Nanobody variants against a bacterial polyketide cyclase

The nanobody covers a mixed surface on its target, a bacterial polyketide cyclase. Leucines from a helix, a loop and a strand join an alanine to form a hydrophobic patch with an arginine at its rim. Nearby, the helical part of the site presents a lysine, a histidine and a glutamate, and a loop methionine and a strand arginine extend the footprint.

Target sequence: MNDIISANKAIVRDFLETAINQGNFDGAAIHFGPRYVQHNPMIGDGVEGIRKHLSELRRQFPELKAEVKRIAADGDLVVAHVHARRSPADPGLAIVDIFRLEDGKLVEHWEVRQSVPDAAVHGNGMF

Starting nanobody: QVQLQESGGGLVQPGGSLRLSCAASGTTFYFYAMGWYRQAPGKERELVASITFSGDTKYAESVEGRFTISRDNVKNTLYLQMNSLKPEDTAMYYCRDFETNSWGQGTQVTVSS

This is the structural model for those sequences.
């Protein structure tokens, strides 16, 4: 049981690294289950939906990086707190990705996003 | 905030064509999904076409087959190619960014017989 949670977190880390940081969707696609339900209303459903979206992101932003800042799991859910940047100088975007896994495979996804502002009311940073 | 500026409207005869453009700018990471709406006098604003960042499109039944939505993600520009125009297409046309719910000022399309 404890190993399943650790394995699920590792799968999400590997998926984000492979699909986004390496731009290797086909290598990352081994992680998808028989279905992949998308809840971001701006991304197409299924594996083809996320394939098209990430392919266009990589084409537009070849230096795109996603850095996992925190990762937690509860049951079959993995929650990743991510700093995405289009280039090294980009302040970027804070993303929380929520994945549901079945049998070690990604089957469902939600996300929320927040722009990293150029000013803050404190000195702690956003991450 | 995003800024949206439409252009390309005008007066055209029935059966003619127009191409609308919407220049998008601002502080967003990238423009997710965008769309064209139109509003005829005395009517509510209605969705004409939408397109996702990755290029998936939807059209209102009244324009399907005649209008084509497209986008250039490098220039951050949204387009609407309008062919076989009819008097019923006469309206103010608006560009919308769906994530921020931002609108442009609109560009007038008039199809007169």
């Amino acid at each position: 049981m404890n190993d399943i949670i650790s394995a699920n977190k590792a799968i999400v880390r590997d998926f984000l690294e492979t699909a986004i940081n390496q731009g290797n969707f086909d290598g990352a696609a081994i992680h998808f289950g028989p279905r992949y339900v998308q809840h971001n209303p701006m991304i197409g459903d299924g594996v083809e939906g996320i394939r098209k979206h990430l392919s266009e992101l990589r084409r537009q932003f070849p230096e795109l990086k996603a850095e996992v800042k925190r990762i937690a799991a509860d049951g079959d859910l993995v929650v990743a707190h991510v700093h995405a940047r289009r280039s090294p100088a980009d302040p970027g975007l804070a993303i929380v990705d929520i994945f549901r896994l079945e049998d070690g495979k990604l089957v469902e996804h939600w996300e929320v996003r927040q722009s990293v502002p150029d000013a803050a009311v404190h000195g702690n940073g956003m991450f | 905030q995003v800024q949206l500026q439409e252009s390309g409207g005008g007066l055209v005869q029935p059966g003619g064509s127009l191409r609308l453009s919407c220049a998008a700018s601002g502080t967003t990471f990238y423009f997710y999904a965008m769309g064209w709406y139109r509003q005829a006098p005395g009517k509510e604003r209605e969705l004409v076409a939408s397109i996702t960042f990755s290029g998936d499109t939807k059209y209102a039944e009244s324009v399907e087959g005649r209008f084509t939505i497209s986008r250039d993600n490098v220039k951050n520009t949204l387009y609407l190619q309008m062919n076989s125009l009819k008097p019923e297409d006469t309206a103010m046309y608006y560009c919308r960014d769906f994530e921020t719910n931002s609108w442009g000022q609109g560009t007038q399309v008039t199809v007169s017989s």

Every structure and outcome here comes from a structure prediction model, and real binding may differ. Residues are numbered sequentially along each chain, without an antibody numbering scheme. Swaps are always in the binder, and each round is compared with the best design so far, called the reference.

Round 1 combines S54→R and D56→I in CDR2 with F98→I and E99→D in CDR3. In the starting binder, S54 rests against target K52, D56 forms a salt bridge with that lysine, F98 lies on target M42 and E99 grazes target R113. The variant ranks far worse and has no reliable placement. Removing an acid and adding a base beside the lysine may be unfavorable, though the CDR3 swaps could also contribute.

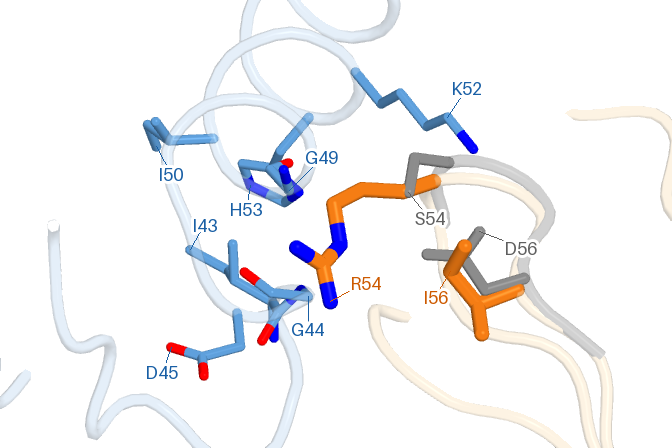
S54→R and D56→I laid onto the reference pose near target K52 and H53, with old side chains gray, new ones orange and target residues blue. Each close-up shows one of several predicted models, with close polar atoms joined by dashes; the text follows the consensus of the predictions, so the two can differ.

Round 2 tries F29→Y and S54→D. F29 in CDR1 fills the hydrophobic patch, touching target L64, A84, R85, R86, G92 and L93, while S54 sits by target K52. The pair is predicted to be neutral and is not kept. Y29 retains a backbone hydrogen bond to target R86 but leaves L64, A84 and R85. D54 hydrogen-bonds to target H53 as binder Y30 loses that partner, so gains and losses may cancel.

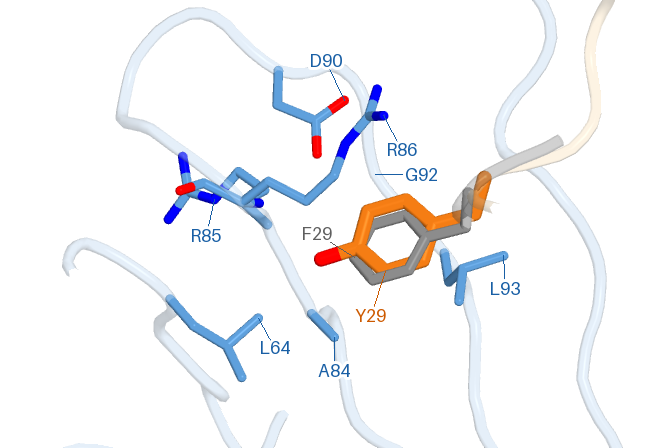
F29→Y among target L64, A84, R86 and L93.

Round 3 makes Y32→H, T52→W, F53→N and E99→W. Y32 in CDR1 hydrogen-bonds to target N40, E111 and R113, and F53 in CDR2 lies along target H53, E56 and L57. T52 and E99 only brush target M42 and R113, respectively. Predicted affinity falls steeply, and the model finds no convincing pose. Shrinking engaged rings while enlarging marginal residues could spoil the fit in several ways.

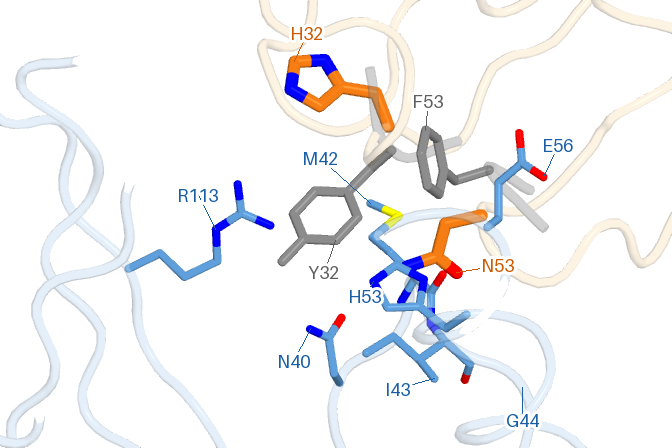
Y32→H and F53→N laid onto the reference pose, with target N40, M42, H53, E56 and R113.

Round 4 brings F29→H, Y30→F, Y32→F and S54→A. F29 occupies the patch and S54 meets target K52. Of the CDR1 tyrosines, Y30 hydrogen-bonds to target H53 and R113, and Y32 to target N40, E111 and R113. The ranking hardly moves, and the reference stays. In a shifted pose, H29 bonds to target S115, F30 leans on target R86, A54 stays on target K52 and F32 has no lasting contact. Binder F31 now reaches target L57 and L93, perhaps compensating for what is lost.

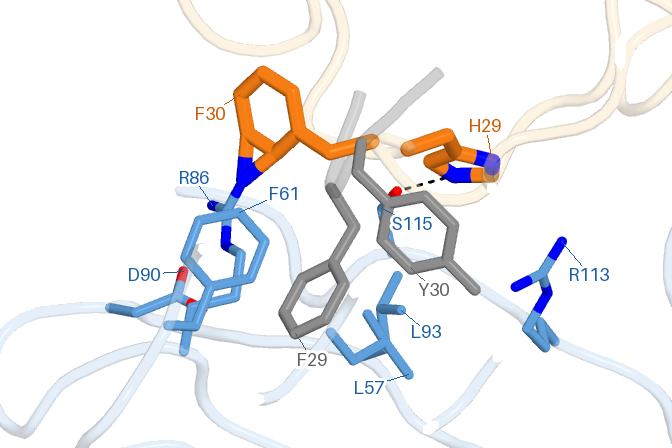
F29→H and Y30→F with target L57, R86, L93 and S115.

Round 5 tests F53→N alone, replacing the ring that lies against target H53, E56 and L57. The result is a large predicted loss, with no dependable pose. A short polar amide probably cannot cover the leucine and neighboring carbon atoms of this helical face as a hydrophobic side chain does.

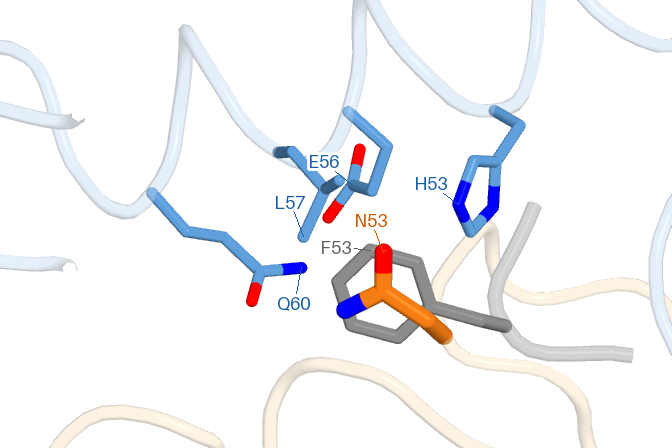
F53→N beside target H53, E56, L57 and Q60.

Round 6 is T52→V, at a CDR2 position that only skims target M42. The variant ranks worse, and its placement is uncertain. Valine keeps threonine's shape but exchanges the hydroxyl for a methyl group. The faint original contact does not explain the loss.

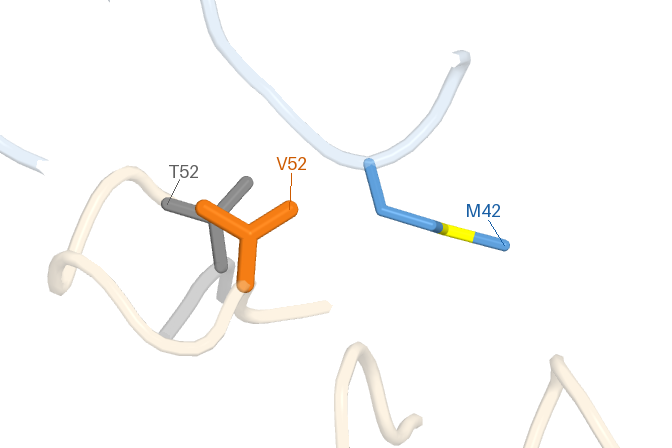
T52→V next to target M42.

Round 7 pairs Y32→W with F53→W. Besides making its hydrogen bonds, Y32 sits against target M42, H53 and R113, while F53 covers the helical face. The pair is predicted to be strongly deleterious, and no settled pose emerges. Both old rings touch target H53, so larger indoles may crowd that area.

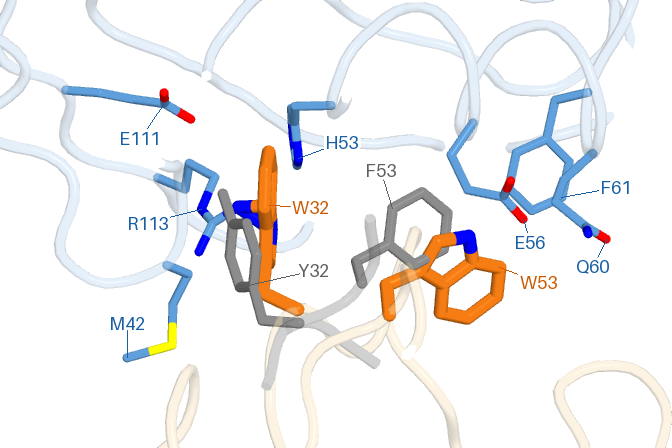
Y32→W and F53→W around target M42, H53, E56 and R113.

Round 8 introduces F29→K, Y32→S, F53→S and S54→D. The old rings cover the target's patch, M42 and helical face, respectively, and S54 adjoins target K52. Predicted affinity drops sharply, and the binder cannot be placed with confidence. Turning these aromatics into charged or small polar residues likely strips away too much nonpolar contact.

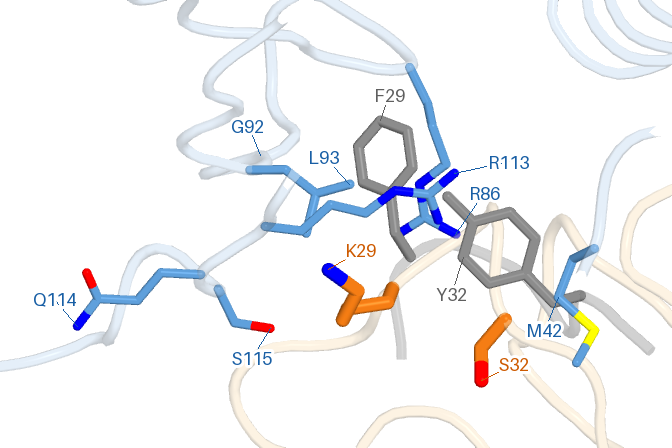
F29→K and Y32→S with target M42, R86, L93 and R113.

Round 9 applies F29→L, Y30→G, S54→K and F98→W. F29 sits in the patch, Y30 lies against target H53, L57, F61 and R113, and S54 and F98 meet target K52 and M42. This ranks far worse, without a trustworthy pose. Glycine removes a well-engaged ring and may loosen CDR1, and the new lysine may repel target K52, but neither effect is isolated.

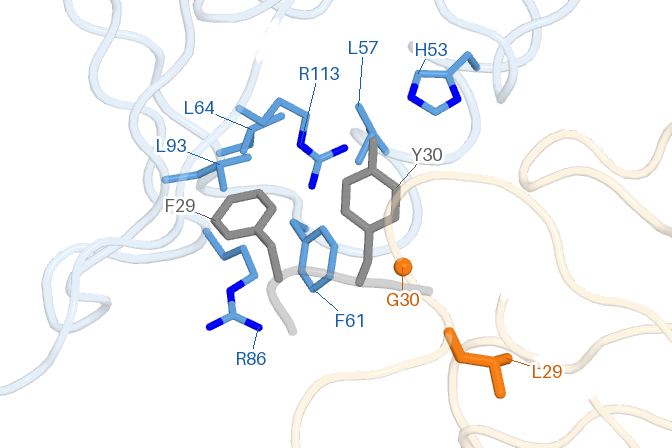
F29→L and Y30→G laid onto the reference pose, near target H53, L57, L64 and L93.

Round 10 makes Y32→L and S54→A. Y32 holds its polar network with target N40, E111 and R113, and S54 touches target K52. The outcome is a large predicted gain, and both swaps enter the reference.

L32 gives up the tyrosine's hydrogen bonds yet stays against target M42 and R113. A54 still meets target K52, and binder Y30 gains a backbone hydrogen bond to target R113. Leucine may suit the methionine and the arginine's aliphatic stem while letting CDR1 settle closer. The lost bonds may have been worth little, since polar groups must shed water to form them. Neither swap is tested alone, so the gain belongs to the pair.

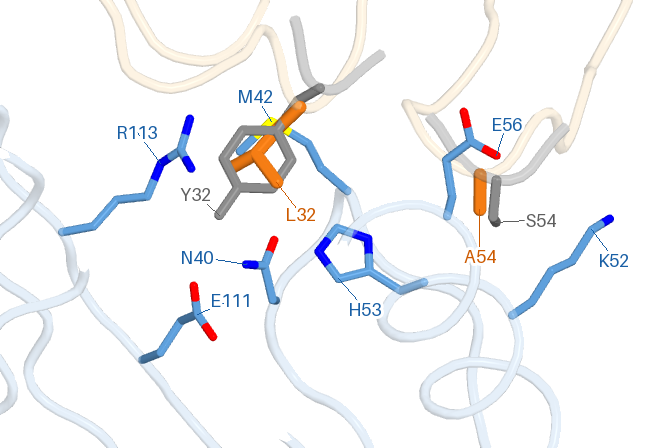
Y32→L and S54→A with target N40, M42, K52, E111 and R113.

Round 11 tries T28→W, F29→W, Y30→E and F53→I. T28 in CDR1 lightly touches target R86 and S115, F29 holds the patch, Y30 contacts target H53, L57 and F61, and F53 spans the helical face out to target Q60. The variant ranks far below the new reference. W28 reaches target L57, F61, L64 and R86, and W29 covers target L64, A84 and L93, but E30 and I53 make only glancing contact. Extra bulk around the patch apparently fails to make up for a weaker hold on the helix.

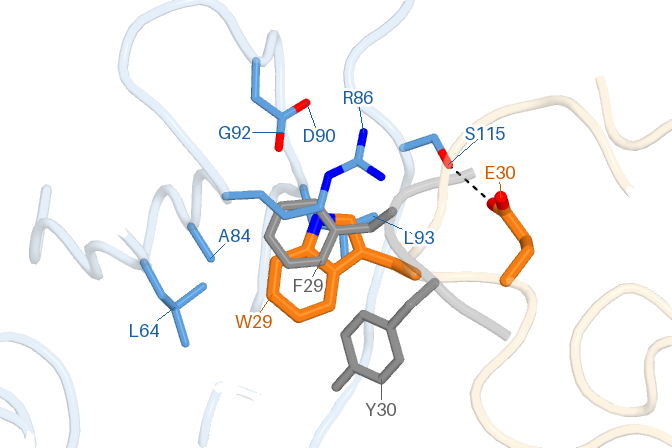
F29→W and Y30→E near target L64, A84, L93 and S115.

Round 12 isolates D56→N, at the acid that pairs with target K52. Predicted affinity falls. N56 merely grazes target G44 and K52. Because asparagine is nearly the same size as aspartate, the missing charge and its salt bridge are the likely cause.

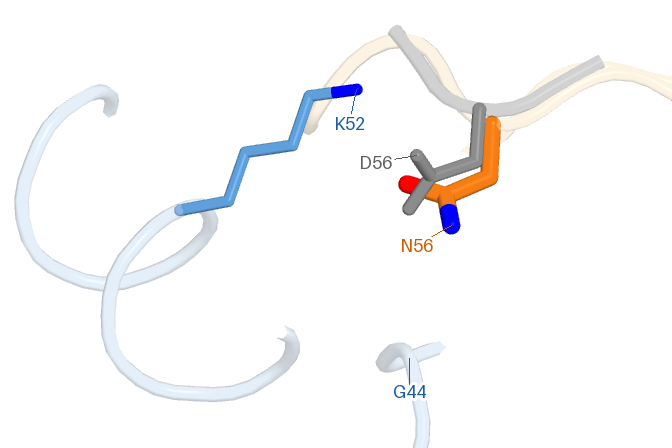
D56→N beside target G44 and K52.

Round 13 combines F29→S, T52→V, F53→L and N101→L. The phenylalanines cover the patch and helical face, T52 brushes target M42, and N101 in CDR3 has no persistent contact. The set is predicted to be deleterious. S29 keeps only the backbone bond to target R86, V52 meets target M42, L53 rests on target E56 and L57, and L101 remains unengaged. Binder Y30 moves toward target R86 and L93, losing its bonds to H53 and R113. T52→V, unfavorable alone, may account for part of the loss.

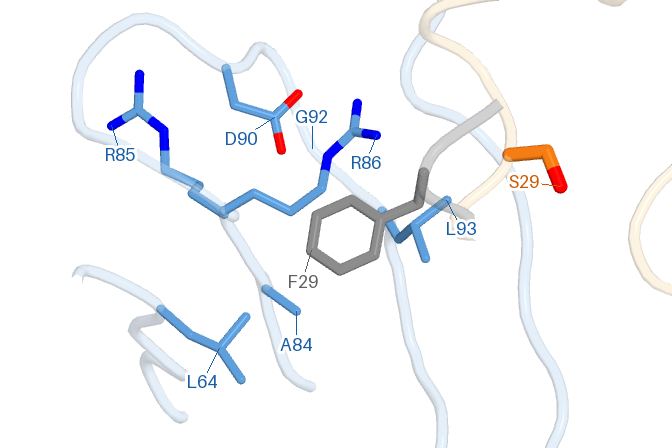
F29→S facing target L64, A84, R86 and L93.

Round 14 joins Y30→W to T52→V. Y30 lies on target H53, L57 and F61, with hydrogen bonds to H53 and R113, and T52 skims target M42. A large predicted loss follows. V52 contacts the methionine, and W30 enters the patch, touching target L57, L64, A84, R85, R86 and L93. Binder F29 loses target L64, A84 and R85 and picks up S115. The two rings seem to compete for one site, although the valine confounds that reading.

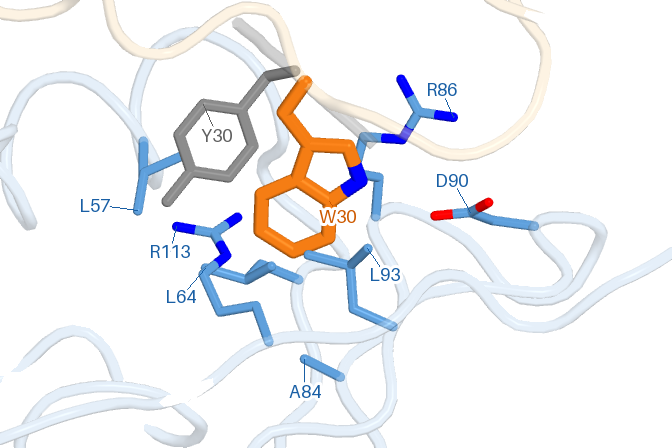
Y30→W among target L57, L64, A84, R86 and L93.

Round 15 makes L32→V, T52→M, G55→Y and F98→R. L32 and F98 both lie against target M42, L32 also meets target R113, T52 just reaches the methionine, and G55 in CDR2 has no stable contact. The design ranks far worse and has no credible pose. Disturbed hydrophobic packing around the methionine is plausible, as is loop strain from replacing glycine.

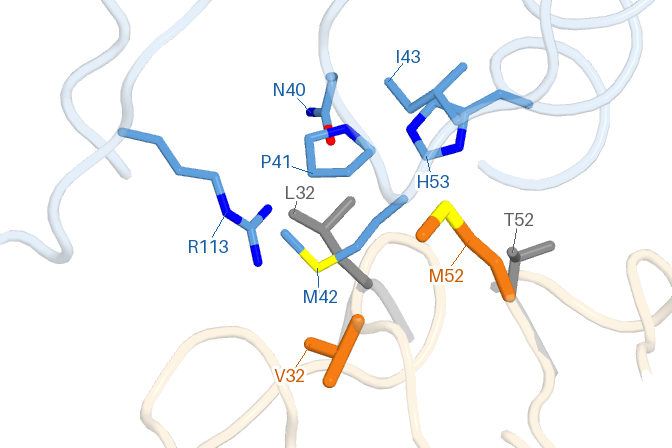
L32→V and T52→M laid onto the reference pose, with target N40, M42, H53 and R113.

Round 16 applies F29→S, A33→G, F53→L and F98→L. F29 fills the patch, F53 runs along the helical face, and A33 in CDR1 and F98 both touch target M42. Predicted affinity rises, and all four swaps are carried forward.

The pose shifts. S29 keeps the backbone bond to target R86, L53 covers target E56 and L57, and G33 and L98 only brush target M42. Binder T27 gains a backbone bond to target R86, T28 settles on target S115, and Y30 leaves target H53 and L57 for R86. Smaller side chains may let CDR1 reseat, but with so much packing lost, the contacts do not fully explain the gain. F29→S and F53→L also appeared in the unfavorable round 13, so the accompanying swaps evidently matter.

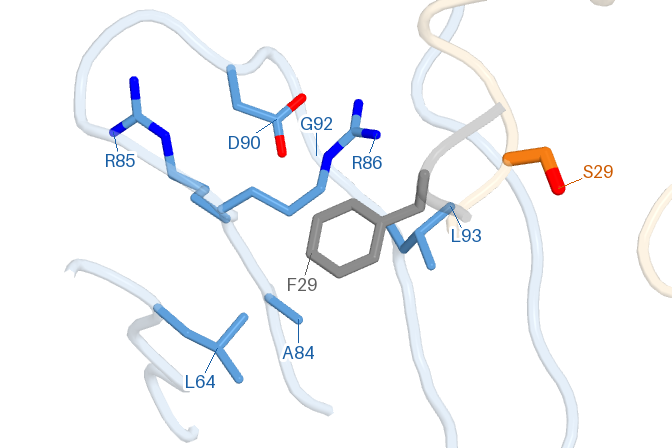
F29→S with target L64, A84, R85, R86 and L93.

Round 17 tests Y30→W alone, where the tyrosine now rests on target R86 and L93. The swap is predicted to be beneficial and joins the reference. W30 keeps those contacts and adds target L57, L64 and A84, so its broad indole covers much of the surface that F29 once held. The contrast with round 14 suggests that tryptophan needs the room left by a small residue at binder position 29, although that earlier variant also carried T52→V and lacked the other round 16 swaps.

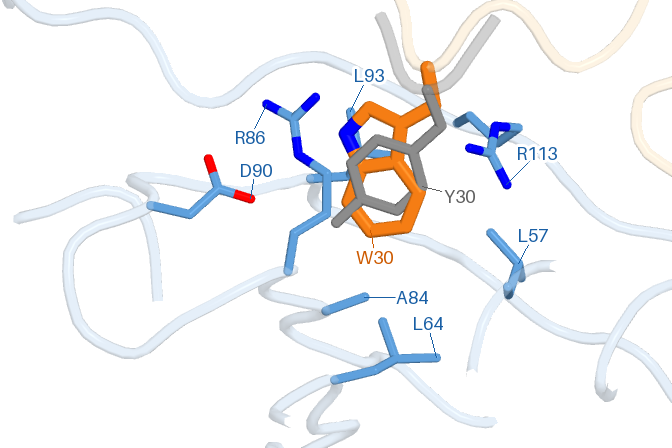
Y30→W against target L57, L64, A84, R86 and L93.

Round 18 pairs L32→I with D56→K. L32 contacts target M42, H53 and R113, and D56 maintains its salt bridge with target K52. The variant ranks worse and is set aside. I32 keeps the same partners, whereas K56 loses the bridge and only skims target G44. Charge reversal beside a lysine is the likelier cause, in line with round 12, though a cost from isoleucine cannot be excluded.

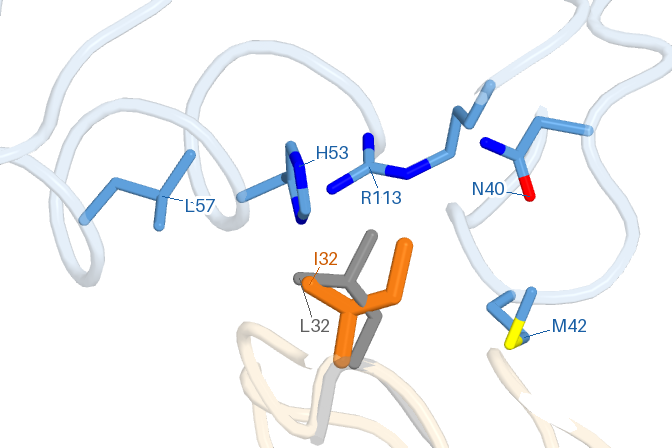
L32→I near target M42, H53 and R113.

The best design overall is the round 17 reference, which ranks far better than the start and has a confidently predicted interface. It carries F29→S, Y30→W, Y32→L, A33→G, F53→L, S54→A and F98→L.

Final nanobody: QVQLQESGGGLVQPGGSLRLSCAASGTTSWFLGMGWYRQAPGKERELVASITLAGDTKYAESVEGRFTISRDNVKNTLYLQMNSLKPEDTAMYYCRDLETNSWGQGTQVTVSS

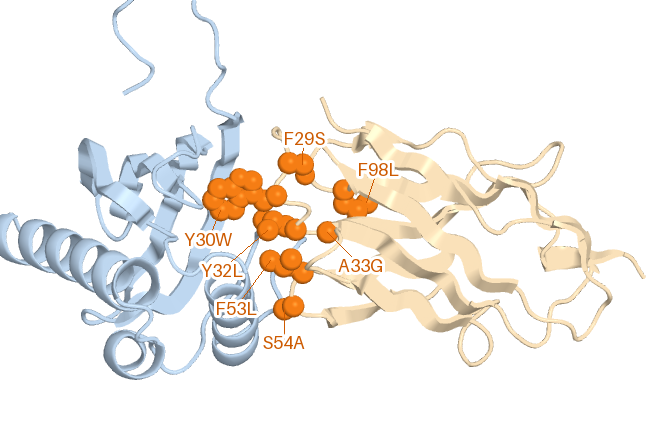
The final complex, with the target pale blue, the binder pale orange and side chains that differ from the start shown as orange spheres.

Against this target, the predictions favor one large aromatic in the patch formed by L57, L64, A84, R86 and L93, best supplied by binder W30 with a small serine at 29. Next to it, binder T28 makes a backbone hydrogen bond to target S115. Leucine is preferred at binder position 32, against target M42, H53 and R113, and binder T52 and L98 also contact the methionine in the final model. Binder position 53 calls for a hydrophobic side chain, leucine or phenylalanine, over target E56 and L57. Target K52 is best met by a small residue at binder position 54 and an acid at 56. Binder E99 adds a salt bridge to target R113 and framework N73 a hydrogen bond to target E56, though neither is tested separately.

The predictions argue most directly against asparagine at binder position 53, loss of the negative charge at 56 and valine at 52. Combined swaps also caution against large rings at both 29 and 30, glycine or glutamate at 30, tryptophans at 32 and 53 together, and positive charges facing target K52.